The target is a bacterial glycoside hydrolase family 19 catalytic domain-containing protein.

Target sequence: MTDTKRLFDAVRAVKGSPLTQADVDRINAALAPSARTGLRDAEPFYATIRKGLFAGSISTAQFDGIQKKLAAMGDAGWPIAWAAYGLATSYWETNKQMQPVREGYYLGEQAGERHRKTLRYYPWYGRGDVQLTWDYNYRWADKALGLNGQLVANPDLALDPAISARIMVQGMAEGAFTGKKLADYLPAAGSASIEQFTQARRIINGTDKAAEVAKVAATFQSALAAGGWA

Starting minibinder: SEEQERAYRRLLVAIFAVTAGALERRLERVDAEVRRASERYGLSPRRAARLRDRLREEAFETRQRLERELLRVAREVVES

In silico complex, binder last:
């Protein structure tokens, strides 16, 4: 009871202006128990992305990776535009594999390890759906996910599909990578425009490849809509 | 628990949606205050710019502190 009042006071302080009734209703809805967010019908979702993004086929590994991210985003109650951008980010950063990858994986085991050892941030090189990089980001992820030092002690845990998806979901929502959050660019209800997706690249990186990722996000958004994501 | 973590993540969506654009609005208020102070006290352009930069930095730091507190309270609410 007083904890709820403290919550609204803290939200008001960050907002820096009075809360509207819509703001209050949104917070109250999030505090209530709710049905899981997710796809109503997976078939139209997969049909759309198979054709539009995966050249007609989706491997078992790609399917499993997509399922992990859909689950993590659904558990977090992500609106459709956010879910679309999460999938598009993974699509781009993993070169369409939709599974967490190790930086330099395409060089093979031995040449890849030699390459990774030359990187300034070794052993904290890119891992996972969002290519988590640098010691401070690994420390952030460890704390954020409640891993009690395990991720810092064993960075390869960021290659676990469930852990990788959780890092993506929490990091993009909190602005952990660049200080920019999903909410800064994308609507919390309804569809995002291509322009909004283009600006959202700043959540992960500067503006490199922003237009390309935005087109991918628009396709994922259409697929999620066809699957009844809600 | 896993249930508490899920609840926290869902609450974050609502929190960030409600507070979207808050930093930009704080910086706009700073700029307006500097304009008024510059007119009232005859600040040179150089002094006005230095005041603006300092006040904008303070506004950023204040927002970061308030957000850290908000996230702490949000987690406490979920865990209660």

All structures here are models, and every effect on binding is a prediction computed from them rather than a measurement.

## Variant 1: position 76

The mutation p.Glu76Asp, in the binder's third helix, leaves predicted binding essentially unchanged. Glu76 forms a salt bridge with target Arg6, and the shorter aspartate still makes it, so either acid appears to serve. The starting sequence remains the working design.

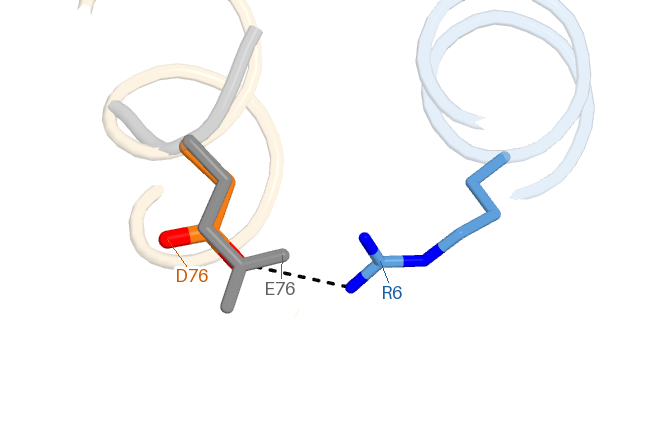
Binder mutation p.Glu76Asp beside target Arg6, with the old side chain gray, the new one orange and target residues blue. Only one of the repeated predictions is pictured each time, with dashes for its possible hydrogen bonds; the text follows the consensus of the predictions, so the two can differ.

## Variant 2: positions 16, 18 and 19

With p.Phe16Asp, p.Val18Arg and p.Thr19Val in the first helix, predicted binding is much weaker. Phe16 lies against target Ala173, Glu174 and Lys181, and Thr19 against Val14 and Lys15; neither replacement finds a lasting partner. The binder adopts a different pose, in which Arg18 leaves valine's site by target Val11, Asp23 and Ile27 to form a salt bridge with Asp3 and a hydrogen bond with Thr4. These polar links apparently cannot make up for the lost packing.

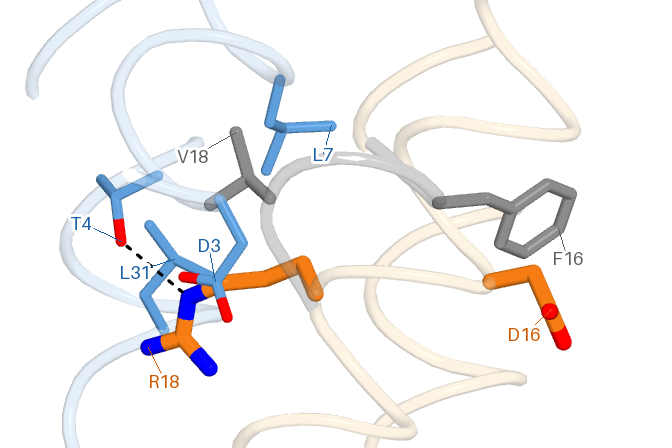
Binder mutations p.Val18Arg and p.Phe16Asp, with the old binder laid onto the new pose and target Asp3, Thr4, Leu7 and Leu31 drawn.

## Variant 3: positions 25, 66 and 70

Combining p.Arg25Gln, p.Leu66Trp and p.Leu70Trp ranks far worse. In the working design, Arg25 only grazes target Lys15, while the third helix sets Leu66 against target Ala13 and Leu70 against Ala10, Val11 and Val14. The variant cannot be placed reliably on the target. The tryptophans may be too bulky for this close fit between helices, though no mutation is tested alone.

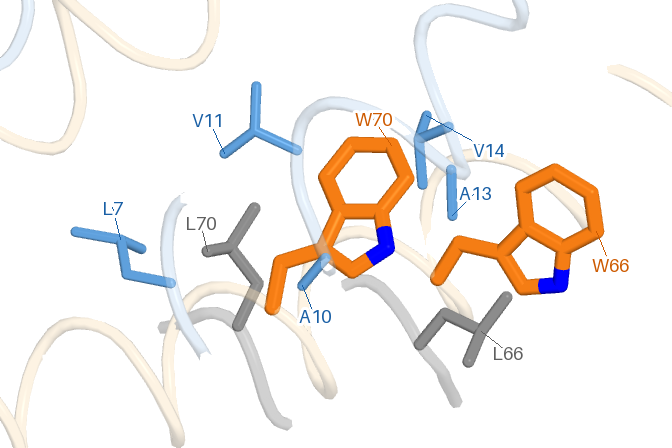
Binder mutations p.Leu70Trp and p.Leu66Trp near target Ala10, Val11, Ala13 and Val14.

## Variant 4: position 70

On its own, p.Leu70Phe is predicted to diminish binding sharply. The ring keeps target Ala10 and Val14 but loses Val11, which binder Ile15 now touches. Binder Ala14 also parts from target Ile27, and binder Arg26 loses its hydrogen bond to the backbone of target Ala13. A side chain larger and flatter than leucine seems to disturb the fit well beyond its own site.

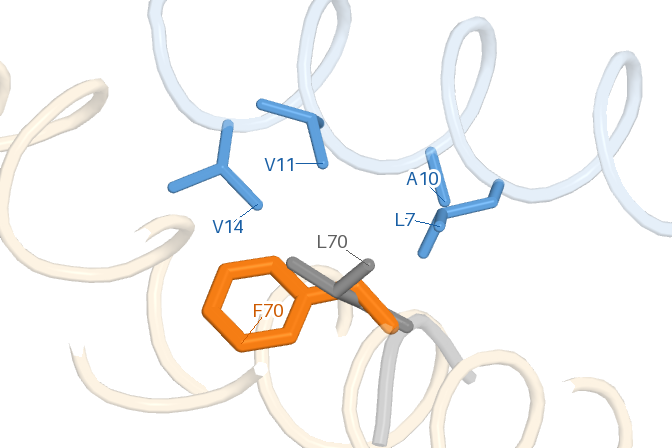
Binder mutation p.Leu70Phe with target Leu7, Ala10, Val11 and Val14.

## Variant 5: positions 6, 20 and 67

The variant carrying p.Arg6Met, p.Ala20Ile and p.Glu67Gln is inferior by the score. The pose shifts, and binder position 6 moves from target Asp75 to Arg40. In the loop after the first helix, Ile20 loses alanine's contact with target Ala183, while neutral Gln67 gives up the salt bridge to target Lys181. Binder Arg9, Arg10 and Val13 also lose their links to target Ala76, Ser34 and Trp82, respectively, so the cost may be spread widely.

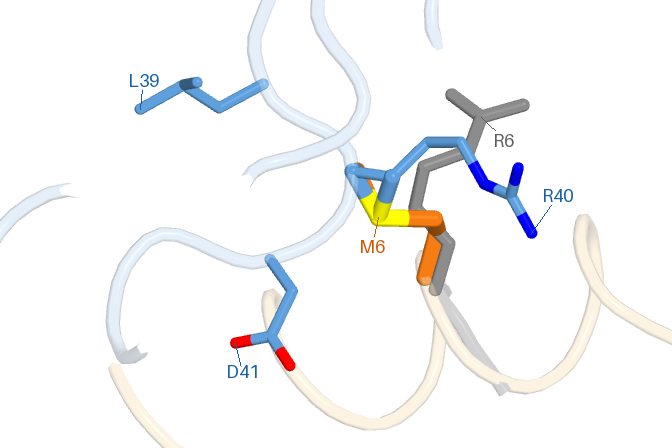
Binder mutation p.Arg6Met near target Leu39, Arg40 and Asp41, with the old binder laid onto the new pose.

## Variant 6: position 10

The predicted effect of p.Arg10Ile is strongly negative. From the first helix, Arg10 donates a hydrogen bond to target Ser34 and rests against Ala76 and Gly77. Isoleucine has neither the reach nor the donor groups, which may explain why modeling yields no dependable binding mode.

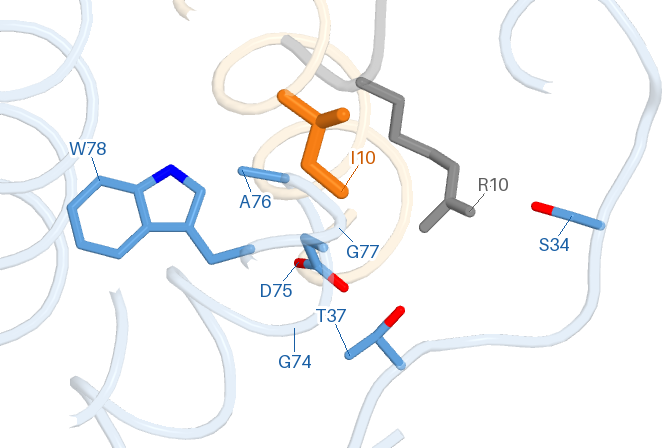
Binder mutation p.Arg10Ile, laid onto the earlier pose, near target Ser34, Thr37, Ala76 and Gly77.

## Variant 7: positions 2, 24 and 77

Together, p.Glu2Asp, p.Glu24Asp and p.Val77Ile are predicted to boost binding. Binder positions 2 and 24 make no persistent target contact before or after. Ile77, near the end of the third helix, meets target Asp3 and Leu7 just as valine does. Its extra carbon may fill that space better, but the unchanged contacts cannot assign the credit. All three mutations enter the working design.

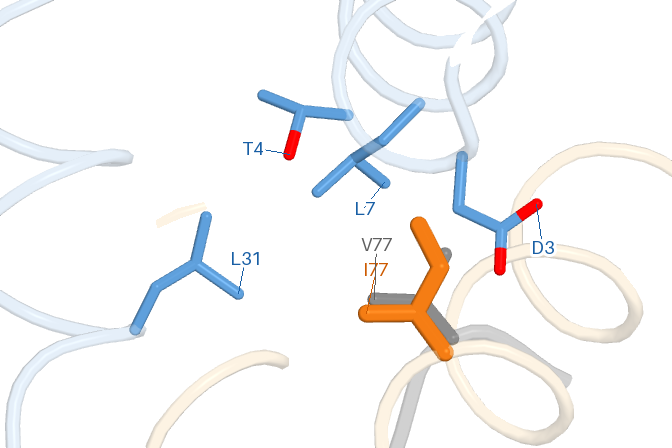
Binder mutation p.Val77Ile with target Asp3, Thr4, Leu7 and Leu31.

## Variant 8: positions 11, 19 and 63

Adding p.Leu11Met, p.Thr19Ile and p.Arg63Gln makes predicted binding much weaker. Met11 keeps leucine's partners, target Leu7 and Leu31, and adds Ala30, while Ile19 stays against target Val14 and Lys15. Gln63 removes a positive charge near target Lys181 but only brushes Val14, which binder Glu67 now contacts. Binder Arg26 loses its hydrogen bond to the backbone of target Ala13. That loss may contribute, but these modest changes do not readily explain so large a drop.

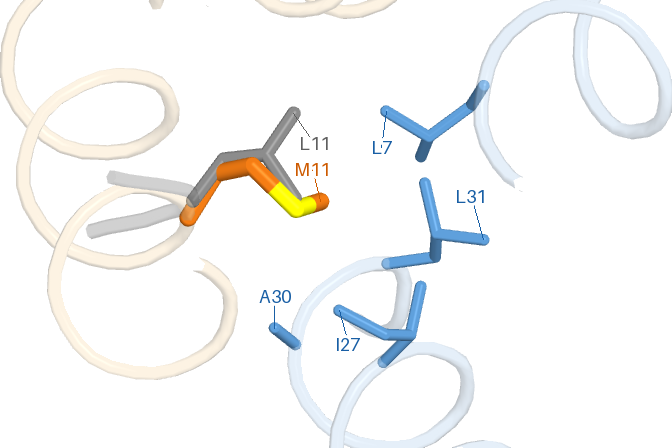
Binder mutation p.Leu11Met among target Leu7, Ile27, Ala30 and Leu31.

## Variant 9: positions 6, 26 and 74

The set p.Arg6Thr, p.Arg26Tyr and p.Ala74Ile is far inferior by the score. From the binder's second helix, Arg26 hydrogen-bonds to the backbone of target Ala13 and Val14, which tyrosine merely skims. Thr6 scarcely reaches target Asp75, and position 74 stays marginal to target Leu7. Binder Ala14, Phe16 and Val18 also lose some packing. New hydrogen bonds, from binder Tyr8 to target Glu174 and binder Arg10 to the backbone of target Gly74, apparently fail to compensate.

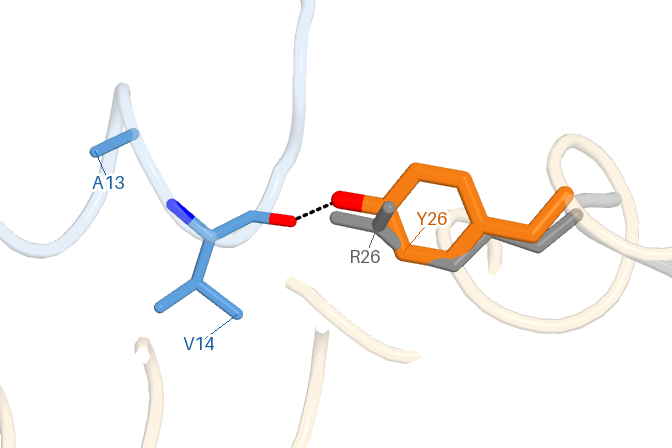
Binder mutation p.Arg26Tyr beside target Ala13 and Val14, with the old binder laid onto the new pose.

## Variant 10: position 70

The substitution p.Leu70Ile ranks much worse. Isoleucine retains target Ala10, Val11 and Val14, and binder Ile15 and Leu66 even gain contacts, so the contacts alone do not explain the result. Taken with the phenylalanine variant, it suggests that the site needs leucine's particular shape; isoleucine branches nearer the backbone and suits a helix less well.

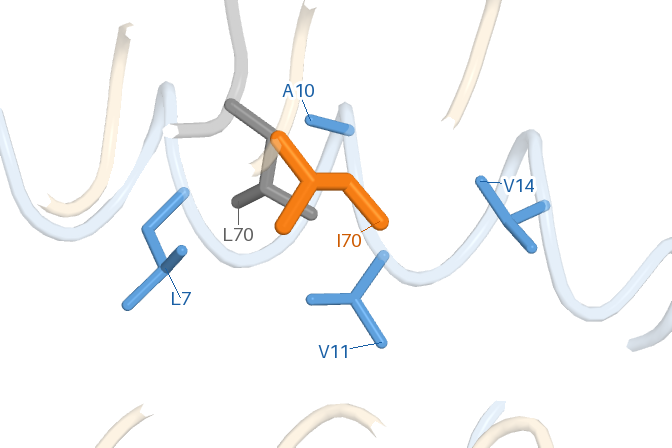
Binder mutation p.Leu70Ile with target Leu7, Ala10, Val11 and Val14.

## Variant 11: positions 17, 18 and 70

For p.Ala17Glu, p.Val18Ile and p.Leu70Asp, the predicted effect is strongly negative. Glu17 turns a simple contact with target Arg26 into a salt bridge, and Ile18 adds target Lys15 to valine's partners. Asp70, however, puts a charge against nonpolar target Ala10, Val11 and Val14, a plausible cost that this variant does not isolate. Binder Glu67 also loses its salt bridge to target Lys181, and binder Ala14 its contact with target Ile27.

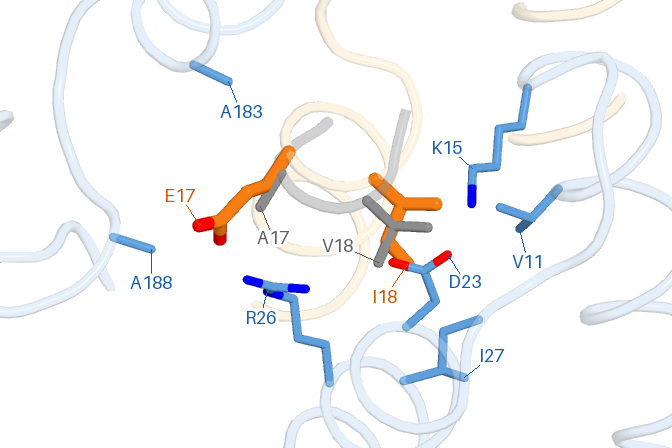
Binder mutations p.Val18Ile and p.Ala17Glu near target Val11, Lys15, Asp23, Arg26 and Ile27.

## Variant 12: positions 10, 63 and 76

Predicted binding is far weaker with p.Arg10Phe, p.Arg63Ser and p.Glu76Leu, and no trustworthy complex emerges. The new side chains cannot reproduce Arg10's hydrogen bonds to target Ser34 and Thr37 or Glu76's salt bridge to target Arg6, and serine is probably too short to meet target Val14 as Arg63 does. Given variant 6, losing Arg10 could be enough.

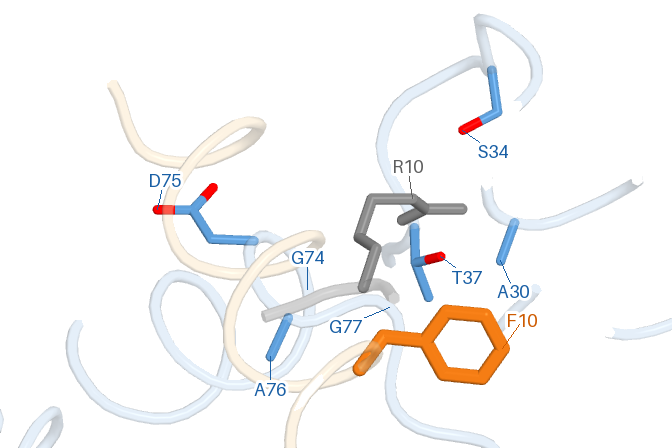
Binder mutation p.Arg10Phe, laid onto the earlier pose, near target Ala30, Ser34, Thr37 and Gly77.

## Variant 13: position 16

The mutation p.Phe16Leu is predicted to diminish binding greatly. Leucine keeps target Ala173 and Lys181 and trades Glu174 for Trp82, while binder Leu12 picks up Glu174. The site is still occupied, so the likely deficit is the broad, flat surface of an aromatic ring.

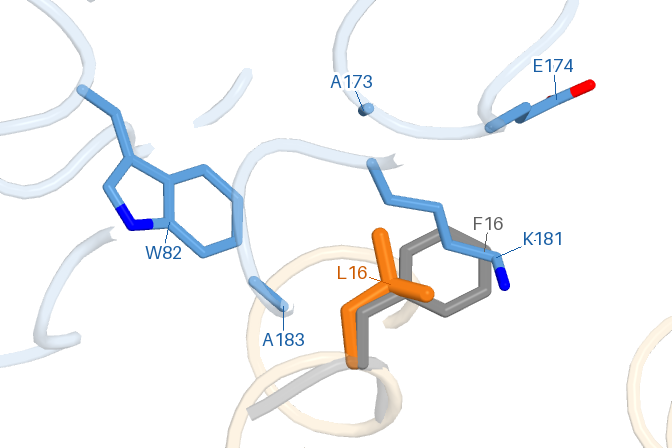
Binder mutation p.Phe16Leu with target Trp82, Ala173, Glu174 and Lys181.

## Variant 14: position 10

With p.Arg10Leu, the design ranks far worse and its placement on the target becomes uncertain. Like isoleucine and phenylalanine, leucine cannot replace arginine's hydrogen bonds to target Ser34 and Thr37. The shared outcome suggests that this site wants a long polar side chain.

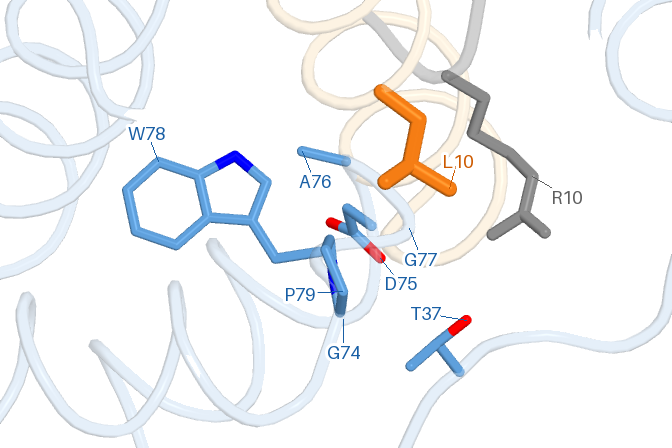
Binder mutation p.Arg10Leu, laid onto the earlier pose, near target Thr37, Ala76, Gly77 and Trp78.

## Variant 15: position 16

The variant with p.Phe16Trp is superior by the score. Tryptophan holds target Ala173 and Lys181 while giving up Glu174. Leucine also loses Glu174, so that contact is unlikely to decide the outcome; more plausibly, the larger ring better covers the alanine and the lysine's aliphatic stem. The mutation joins the working design.

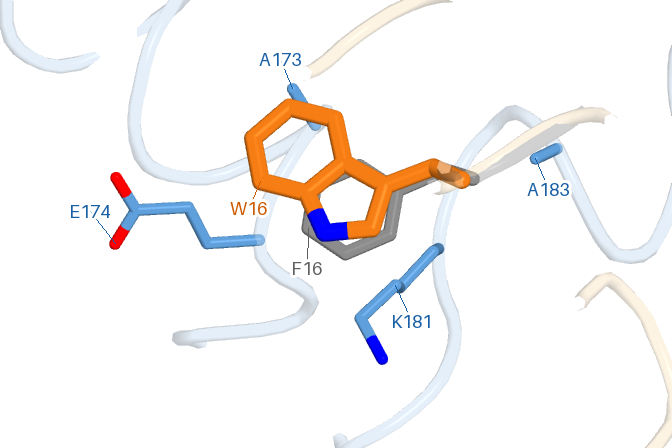
Binder mutation p.Phe16Trp with target Ala173, Glu174, Lys181 and Ala183.

## What the target wants

The best design is variant 15, which carries p.Glu2Asp, p.Phe16Trp, p.Glu24Asp and p.Val77Ile. It ranks better than the start, and its interface is modeled with confidence.

Final sequence: SDEQERAYRRLLVAIWAVTAGALDRRLERVDAEVRRASERYGLSPRRAARLRDRLREEAFETRQRLERELLRVAREIVES

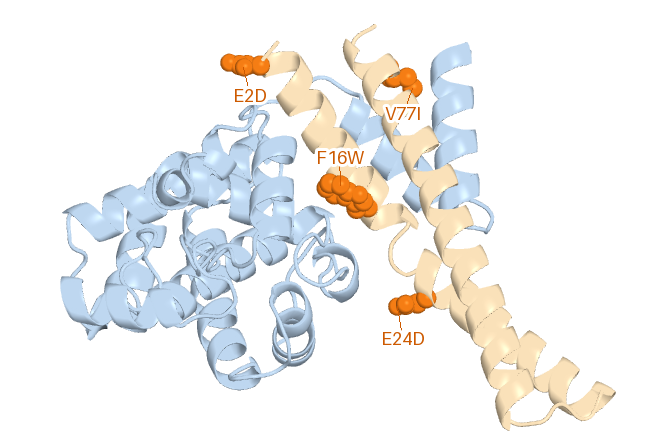
The final complex, with the target pale blue, the binder pale orange and side chains that differ from the start as orange spheres.

The predictions most clearly favor three binder features: arginine at 10, hydrogen-bonding to target Ser34 and nearby backbone; a large aromatic at 16, preferably tryptophan, against target Ala173 and Lys181; and leucine at 70, against target Ala10, Val11 and Val14.

Around these, the models support nonpolar side chains at binder positions 11, 18 and 77, facing target Leu7, Val11, Ile27 and Leu31, although these were changed only in combinations. The same caveat applies to keeping binder Arg26 on the backbone of target Ala13 and Val14, and Glu67 paired with target Lys181. At binder position 76, either acid serves target Arg6.

The predictions disfavor hydrophobic replacements for Arg10, a smaller side chain at 16, and added bulk, altered branching or probably charge at 70. New contacts elsewhere do not rescue variants that disturb these positions.